Mutating a nanobody against the flagellar protein FliT

The target was the flagellar protein FliT from Halomonadaceae: MMAASEVLAGYEQLLQRSSAMLELARGGDWPELVAEESAYVTAVETLKRLEADCRLGETEAQRKAELLERILEQDVETRRRLESRRDELSALIGNTRRSQDANRAYRDGGQAVPFRQGHE

The starting nanobody, numbered sequentially like the target rather than by an antibody scheme, was: QLQLQESGPGLVKPSETLSLTCTVSGGSIIGDFYYWGWIRQPPGKGLEWIGDIYYSGITIYNPSLENRVTISVDTSKNQFSLKLSSVTAADTAVYYCARGPLGFARPDGYDVRGQGTLVTVSS

The two are predicted to dock like this:
């Protein structure tokens, strides 16, 4: 059974990563945003496993809820900026003659401009 | 084992509202670590993200669709839904519901997906 303080520290660190991603999105630093998002996803999986073996008391659960709400607020804004950037690129390549070249550039890196991926 | 199943009309007339429901079984829609989303694939094209909802009701939509899209959740039925208004032939696609972990910035971060349902927009 994990201590509640370790779980809360995990949420604090997730909030810091969420804040870093938002700053990268605001600055248009998309390659570093992609790298930071990978670390964020790993941190989420780790936290999920930690919390599965932990009981939070009422005070800790309230603190967790506050942290998660702040994380979600930031992540919504980061996601909105990322999707707006993707839409700008799509609008630029939406002219018929350039779709294939832009699609190659968009997909060429395999790890390029962030977009939600469905891995199977 | 968690499963997602899309349901709704397969044929929608132009200018009307496309309406789909995703039923979640084998697990709960209530959970802190997941978003629930809708994606679609028009014929011969790649996947297009429509939007996500957290079980609390927080939503985010693809900006290109946000004027026409509403995603909602009904935790008591373990379901979430999609409404897309004012449809045209361009909205013909296979529609999938999906679950993804927190980490929303990844373009395709879903870990569970339904089988998909074809919706055709035609007169």
């Amino acid at each position: 059974m994990m201590a509640a303080s370790e779980v809360l520290a995990g949420y604090e660190q997730l909030l810091q990563r969420s804040s870093a991603m938002l700053e990268l999105a605001r600055g248009g630093d998309w390659p570093e945003l992609v790298a930071e998002e990978s670390a964020y996803v790993t941190a989420v999986e780790t936290l999920k496993r930690l919390e599965a073996d932990c009981r939070l008391g009422e005070t800790e659960a309230q603190r967790k809820a506050e942290l998660l709400e702040r994380i979600l607020e930031q992540d919504v804004e980061t996601r909105r900026r990322l999707e707006s950037r993707r839409d700008e690129l799509s609008a630029l390549i939406g002219n018929t003659r350039r779709s294939q070249d832009a699609n190659r550039a968009y997909r060429d890196g395999g790890q390029a401009v962030p977009f939600r991926q469905g891995h199977e | 084992q968690l499963q997602l199943q899309e349901s709704g009309p397969g044929l929608v007339k132009p200018s009307e509202t496309l309406s789909l429901t995703c039923t979640v079984s084998g697990g709960s829609i209530i959970g802190d670590f997941y978003y629930w989303g809708w994606i679609r694939q028009p014929p011969g094209k790649g996947l297009e993200w429509i939007g996500d909802i957290y079980y609390s009701g927080i939503t985010i939509y693809n900006p290109s669709l946000e004027n026409r899209v509403t995603i909602s959740v009904d935790t008591s039925k373990n379901q979430f839904s999609l409404k897309l208004s004012s449809v045209t032939a361009a909205d013909t696609a296979v529609y999938y519901c999906a679950r993804g972990p927190l980490g929303f910035a990844r373009p395709d971060g879903y870990d569970v997906r339904g089988q998909g349902t074809l919706v055709t927009v035609s007169s």

All structures and outcomes here were predicted by computer, and none was measured in an experiment.

The first mutant carried P107->G in the binder's CDR3, where the proline had no steady contact with the target. Introducing it brought a decline in predicted binding. The glycine only grazed target R86, the binder shifted, and its framework residue E66 lost a salt bridge to target R80. Proline restricts a backbone whereas glycine frees it, so the proline may have been holding the loop in a useful shape. The starting design remained the incumbent, the best design so far and the basis for the next mutant.

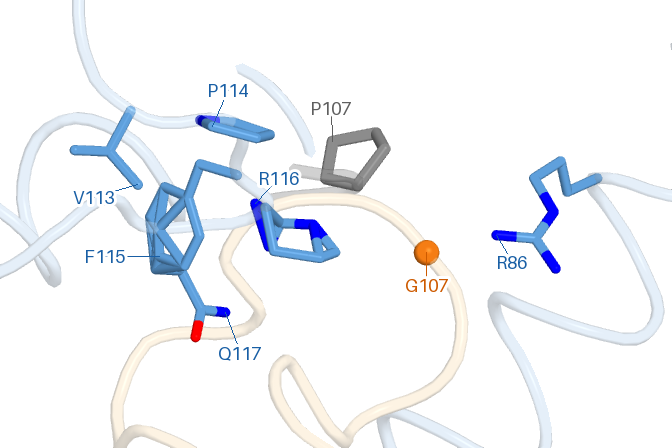
P107->G near target R86, F115 and R116, with the old side chain in gray, the new one in orange and target residues in blue. Only one of the repeated predictions is pictured each time, with dashes for its possible hydrogen bonds; the text counts only contacts that most of the models share.

Next, G103->K put a lysine in place of a CDR3 glycine that lightly touched target Y40. What it did was sharply reduce predicted binding. The mutant could not be placed on the target with confidence, leaving no new contacts to interpret. A long, charged side chain may not have fitted where glycine had only a hydrogen.

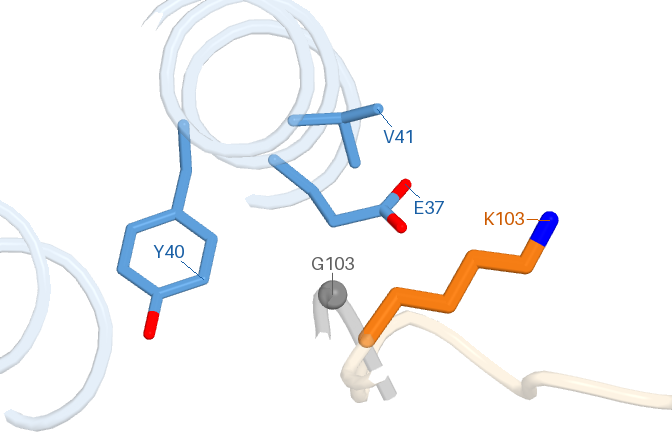
G103->K with target E37, Y40 and V41.

The double mutant A105->G/P107->Y changed a CDR3 alanine that rested against target E37, together with the proline that lacked a steady partner. The computed verdict on binding was unfavorable. No reliable binding mode emerged. Removing the alanine's methyl group and the proline's ring could each have loosened the loop, but their effects could not be separated.

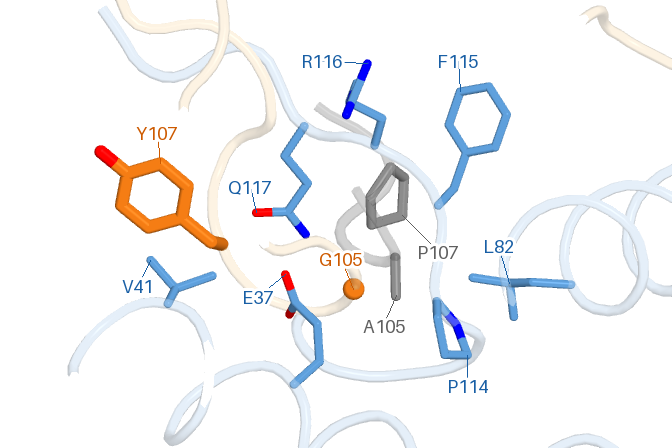
A105->G/P107->Y, laid onto the incumbent's pose, with target E37, V41, L82 and F115.

L102->Y exchanged a CDR3 leucine that lay against target V44 for an aromatic residue. Predicted binding worsened with this mutation, and the binder's position became uncertain. Tyrosine is longer and more rigid than leucine and ends in a polar hydroxyl, which may have suited this hydrophobic spot poorly.

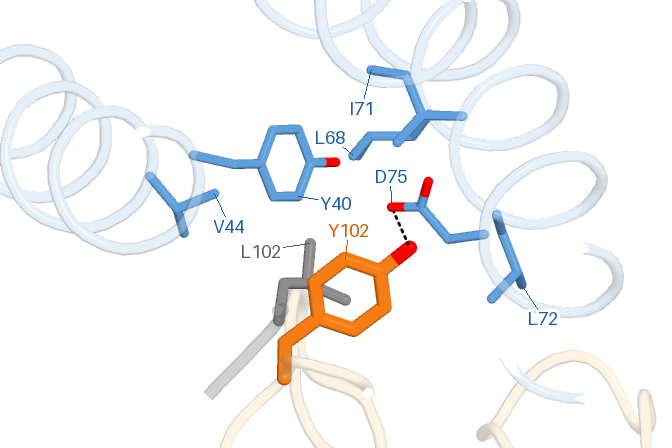
L102->Y among target Y40, V44, L68 and L72.

G103->R returned to the binder glycine that brushed target Y40. For this mutant, computed binding to the target was far lower, again without a trustworthy pose. Arginine and lysine had thus behaved alike, suggesting that the position lacked room, disfavored positive charge or needed a backbone shape that glycine adopts easily.

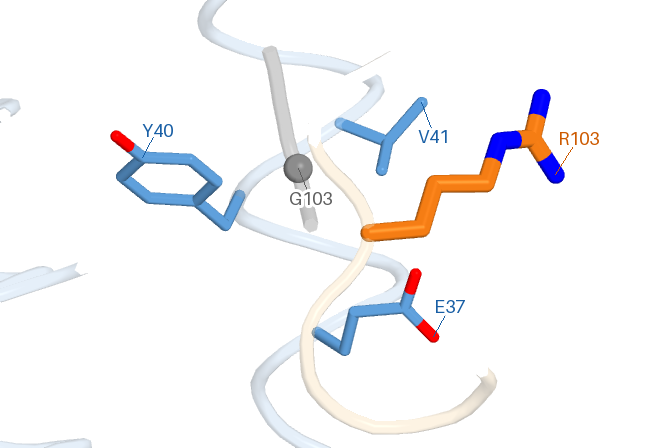
G103->R with target E37, Y40 and V41.

In CDR1, D32->A replaced an aspartate that formed a salt bridge with target K64 and touched target L68, while also lying near the like charge of target E51. When it was modeled, the complex was stabilized. The alanine nestled against target Y11 and L68. The binder shifted, bringing its Y55 onto target L68 and its I58 onto target V76, while its W49 left target E83 and its E66 lost the bridge to target R80. Relief of charge repulsion and a better match to nonpolar neighbors probably outweighed the lost salt bridges. This mutant became the incumbent.

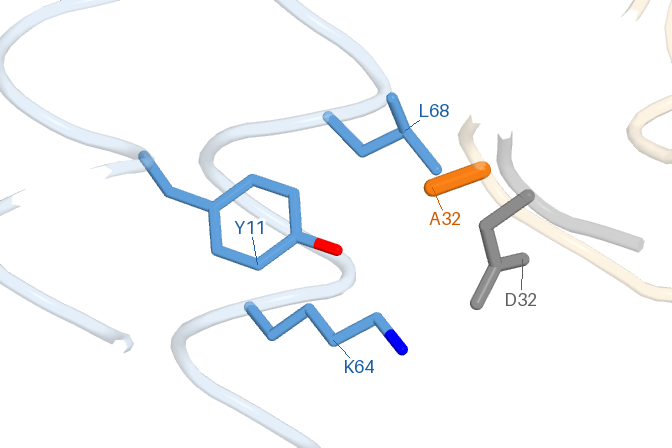
D32->A with target Y11, K64 and L68.

On that background came F33->W/P101->N. The CDR1 phenylalanine sat against target Y11, L47 and K48, whereas the CDR3 proline had no lasting contact. Introducing the pair produced a steep decline in predicted binding, and no dependable pose was found. Tryptophan may have overfilled the phenylalanine's site, or losing the proline may have altered CDR3, and neither mutation was tested alone.

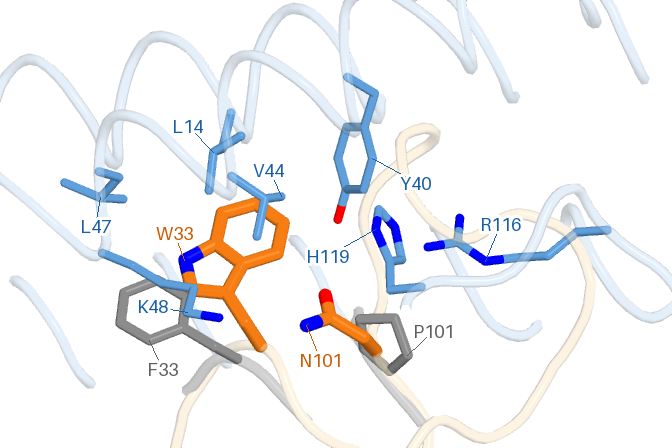
F33->W/P101->N, laid onto the incumbent's pose, with target Y40, V44, L47 and K48.

I30->S put a small polar residue in place of a CDR1 isoleucine that made no consistent contact with FliT. Its effect was to boost predicted binding. The serine made no consistent contact either, although the pose moved, so the contacts did not explain the gain. An indirect effect on the shape of CDR1 was one possibility. S30 joined A32 in the incumbent.

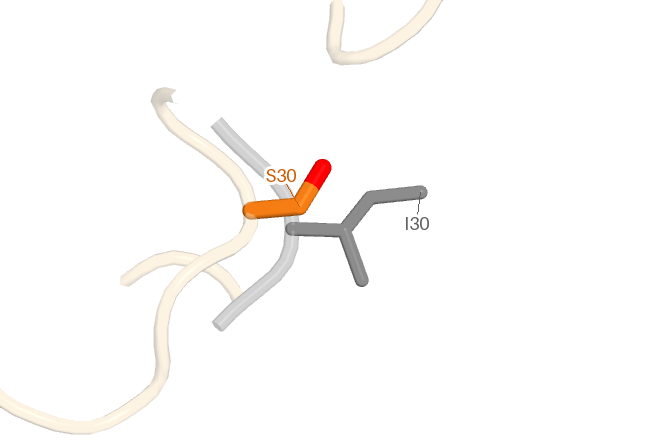
I30->S, with no target residue near enough to be drawn.

I58->L/D108->E combined two conservative mutations. In CDR2, I58 leaned on target L72 and V76, and in CDR3, D108 lay against target R116 and shared a backbone hydrogen bond with it. The predicted verdict on the pair was favorable. L58 kept the isoleucine's partners and also reached target E73, while E108 only skimmed R116. As the pose adjusted, binder T59 gained a backbone hydrogen bond to target R80 and binder I60 lost touch with target V76. Leucine's different branching may have seated CDR2 better, although this mutant alone could not assign the credit. Both mutations were carried forward.

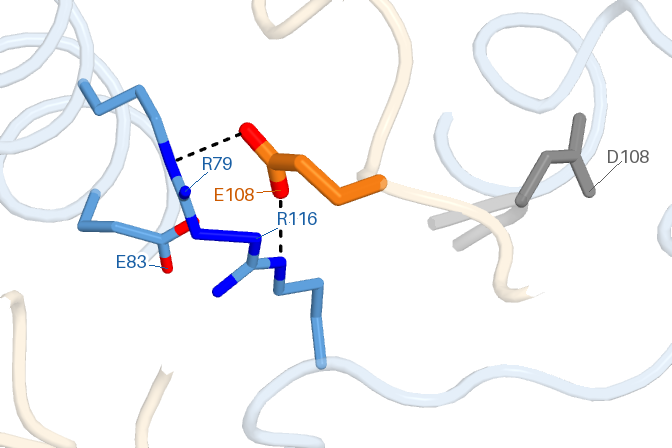
D108->E, with the previous binder laid onto the new pose, near target R79, E83 and R116.

T59->D placed a negative charge at the CDR2 position that had the backbone hydrogen bond to target R80. Modeled binding held about level. The aspartate preserved that bond, and in a shifted pose binder D52 gained packing against target R79. No salt bridge to R80 appeared, and a bond made through the backbone may have depended little on the side chain. The incumbent kept T59.

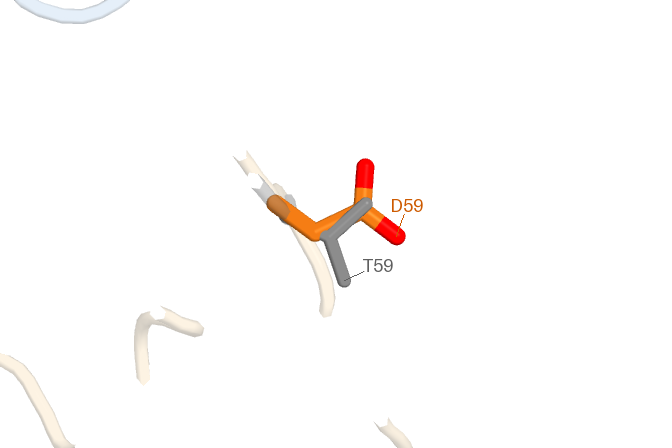
T59->D, with no target residue near enough to be drawn.

F104->A/G109->P altered CDR3 in two places. The phenylalanine fitted against target M21, D75, T78 and R79 and made a backbone hydrogen bond to target E37, while the glycine had no regular partner. For this pair, predicted binding was much lower. A104 held no steady contact, P109 met target P114, and the binder moved so that its Y55 left target L72. Loss of the well-packed aromatic ring was a likely cause, but the new proline could also have distorted the loop.

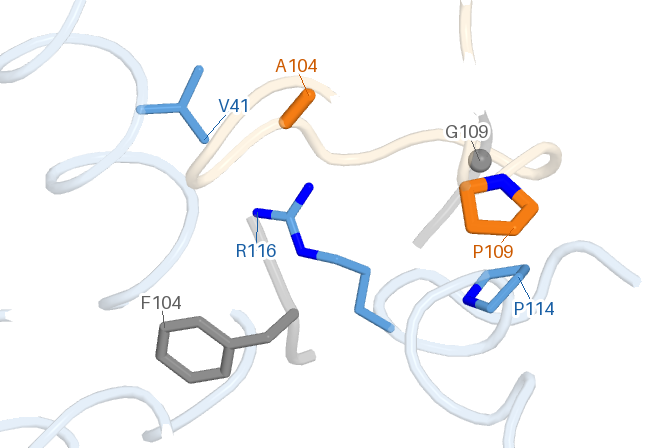
F104->A/G109->P, with the previous binder laid onto the new pose, near target V41, P114 and R116.

L58->R gave a positive charge to the CDR2 position that contacted target L72, E73 and V76. When this mutant was modeled, the complex was destabilized. The arginine retained those neighbors and added a salt bridge to target E69. However, the pose changed, binder L102 came away from target L72, and binder F104 lost its backbone hydrogen bond to target E37. The new charge pair apparently did not repay the disturbance to CDR3, a reminder to inspect the whole interface after a local change.

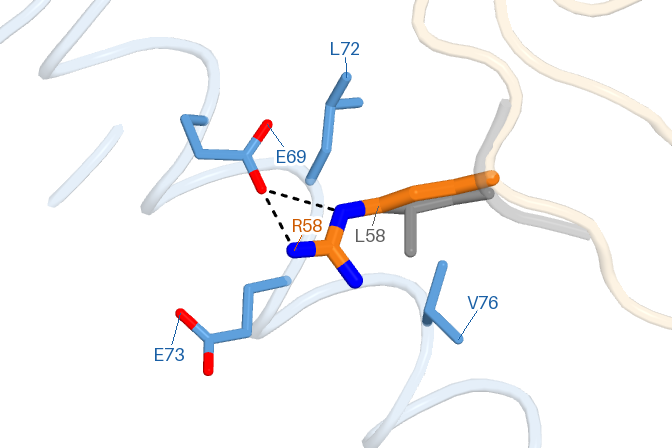
L58->R with target E69, L72, E73 and V76.

Y54->E/R106->V replaced a CDR2 tyrosine that lay across target L72 and V76 and hydrogen bonded to target R79, along with a CDR3 arginine that just reached target E37. Introducing both gave a large decline in expected binding, with no credible placement of the binder. A carboxylate would be a poor substitute for an aromatic ring on that hydrophobic surface, though the valine may have contributed too.

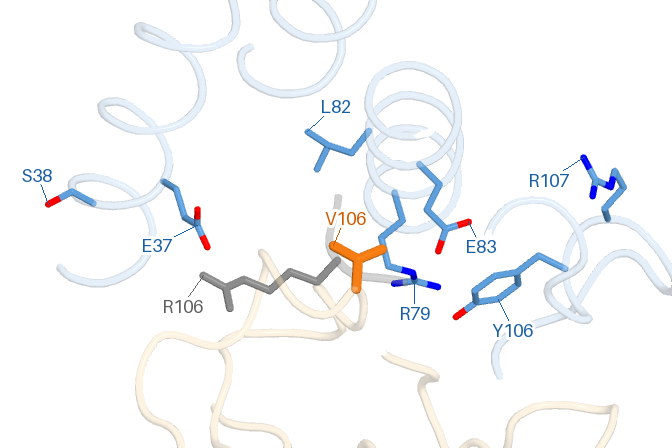
R106->V with target E37, S38, R79 and L82.

L58->I restored the original isoleucine while keeping E108, replacing the binder leucine that touched target L72, E73 and V76. Binding worsened in the prediction. The isoleucine touched the same residues, but the binder shifted and its T59 lost the backbone hydrogen bond to target R80. This reversal isolated position 58 and indicated that leucine mattered in its own right. Isoleucine branches closer to the backbone, which may have made that neighboring bond harder to form.

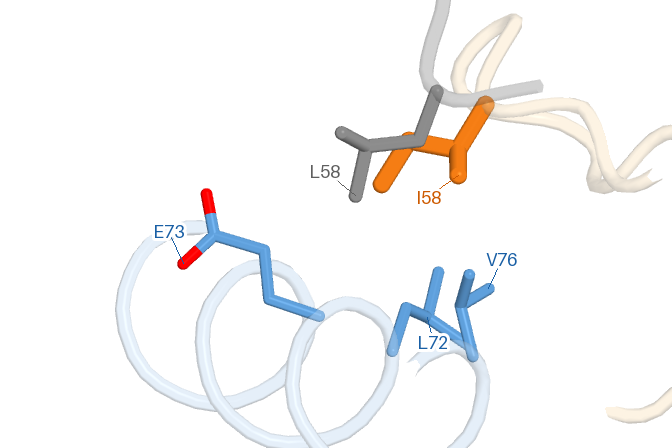
L58->I with target L72, E73 and V76.

P107->W revisited the CDR3 proline, which in the incumbent made glancing contact with target R107 and R116. For this mutation, computed binding was lower. The pose moved, and the tryptophan settled against target R79, L82 and E83, so added contact was not enough. Every mutant lacking this proline had fared worse, whether the replacement was tiny or bulky, consistent with a role in shaping the loop.

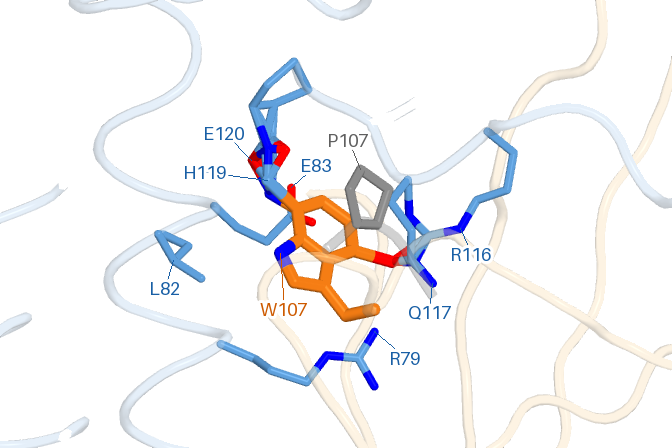
P107->W with target R79, L82, E83 and R116.

Y55->L substituted an aliphatic side chain for a CDR2 tyrosine that rested on target L68 and L72. Once modeled, the complex was greatly destabilized. The leucine found no stable contact, and the binder changed position. Hydrophobic character alone seemed insufficient, perhaps because leucine lacked the reach and flat face of the ring.

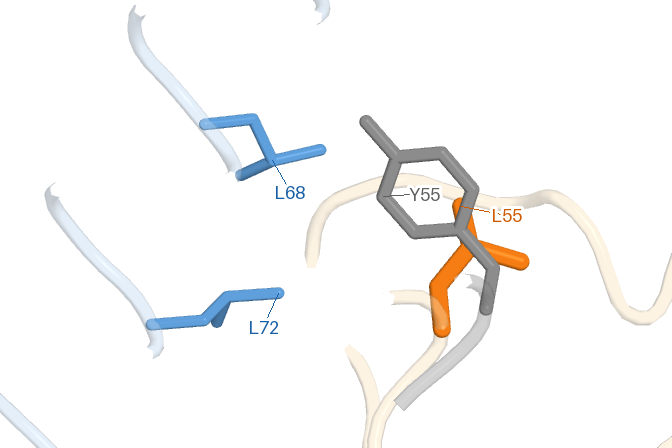
Y55->L with target L68 and L72.

Y55->A cut the same binder tyrosine, with its contacts to target L68 and L72, down to a methyl group. Introducing it led to a severe decline in predicted binding. The pose shifted, and the alanine likewise had no steady partner. Together, the mutants at this position suggested that a large aromatic side chain was needed to span the target's leucines.

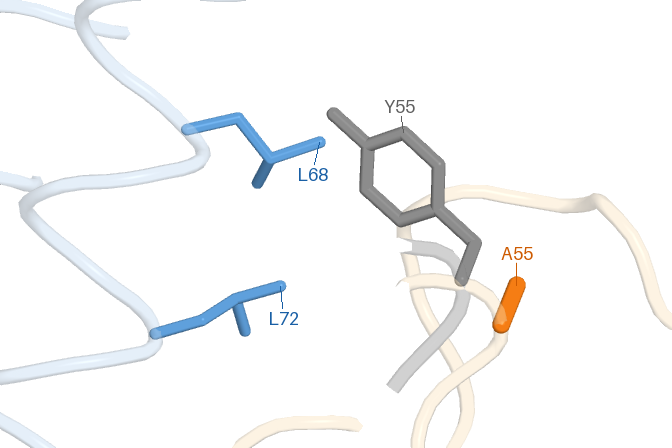
Y55->A with target L68 and L72.

E108->V put a branched nonpolar residue in place of the CDR3 glutamate that grazed target R116. What this did was reduce modeled binding. The valine made no lasting contact and the pose moved. So faint a lost contact hardly explained the result, and valine may instead have changed the loop's preferred shape or removed a helpful charge near the target's arginines. The incumbent kept E108.

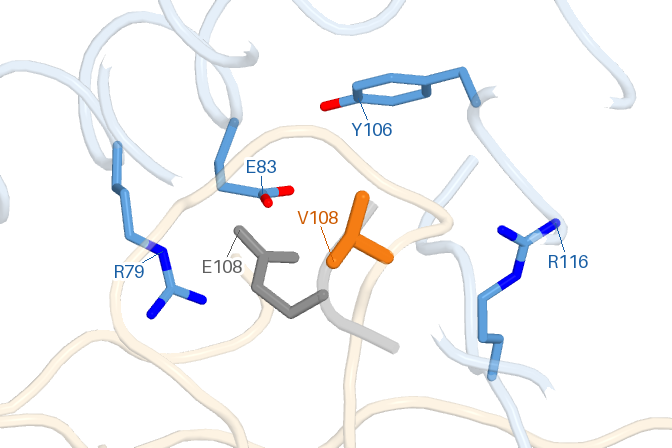
E108->V with target R79, E83, Y106 and R116.

The best design overall carried I30->S/D32->A/I58->L/D108->E. Its predicted binding was far better than that of the starting nanobody, although confidence in the modeled interface was moderate. Its sequence was: QLQLQESGPGLVKPSETLSLTCTVSGGSISGAFYYWGWIRQPPGKGLEWIGDIYYSGLTIYNPSLENRVTISVDTSKNQFSLKLSSVTAADTAVYYCARGPLGFARPEGYDVRGQGTLVTVSS

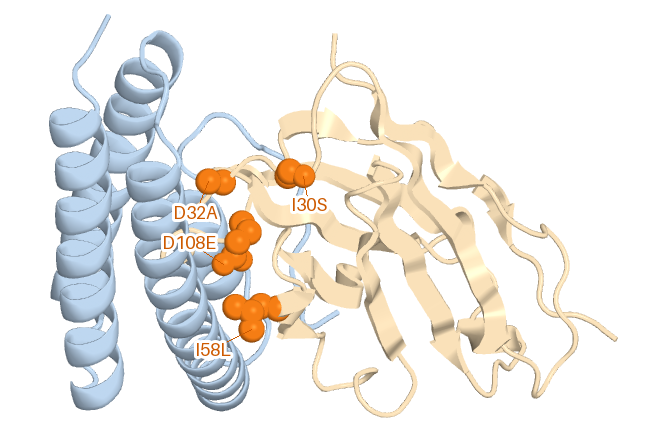
The whole final complex, with FliT in pale blue, the binder in pale orange and the side chains of I30->S/D32->A/I58->L/D108->E as orange spheres.

Against this target, the predictions favored aromatic and aliphatic side chains fitted closely to FliT's helices. In CDR2, that meant tyrosines at 54 and 55 and a leucine at 58, together covering target L68, L72 and V76. In CDR1, it meant F33 against target Y11, L47 and K48, with a small uncharged residue at 32 and, for unclear reasons, serine at 30. In CDR3, it meant L102 on target V44 and L72, and the ring of F104 among target M21, D75, T78 and R79. The case for F33, Y54 and F104 rested on their contacts and on double mutants. Polar links accompanied this packing, from binder Y34 to target K48, from binder D52 to target R79, and through a backbone bond from binder position 59, where threonine and aspartate served about equally, to target R80.

The predictions disfavored an acid at binder position 32 near target E51, long basic side chains in place of G103, smaller nonaromatic ones in place of Y55, tyrosine at 102, valine at 108, isoleucine or arginine at 58, and the replacements tried for P107. They favored keeping the hydrophobic fit, and the residues likely to shape CDR3, over adding a salt bridge or a bulkier side chain at their expense.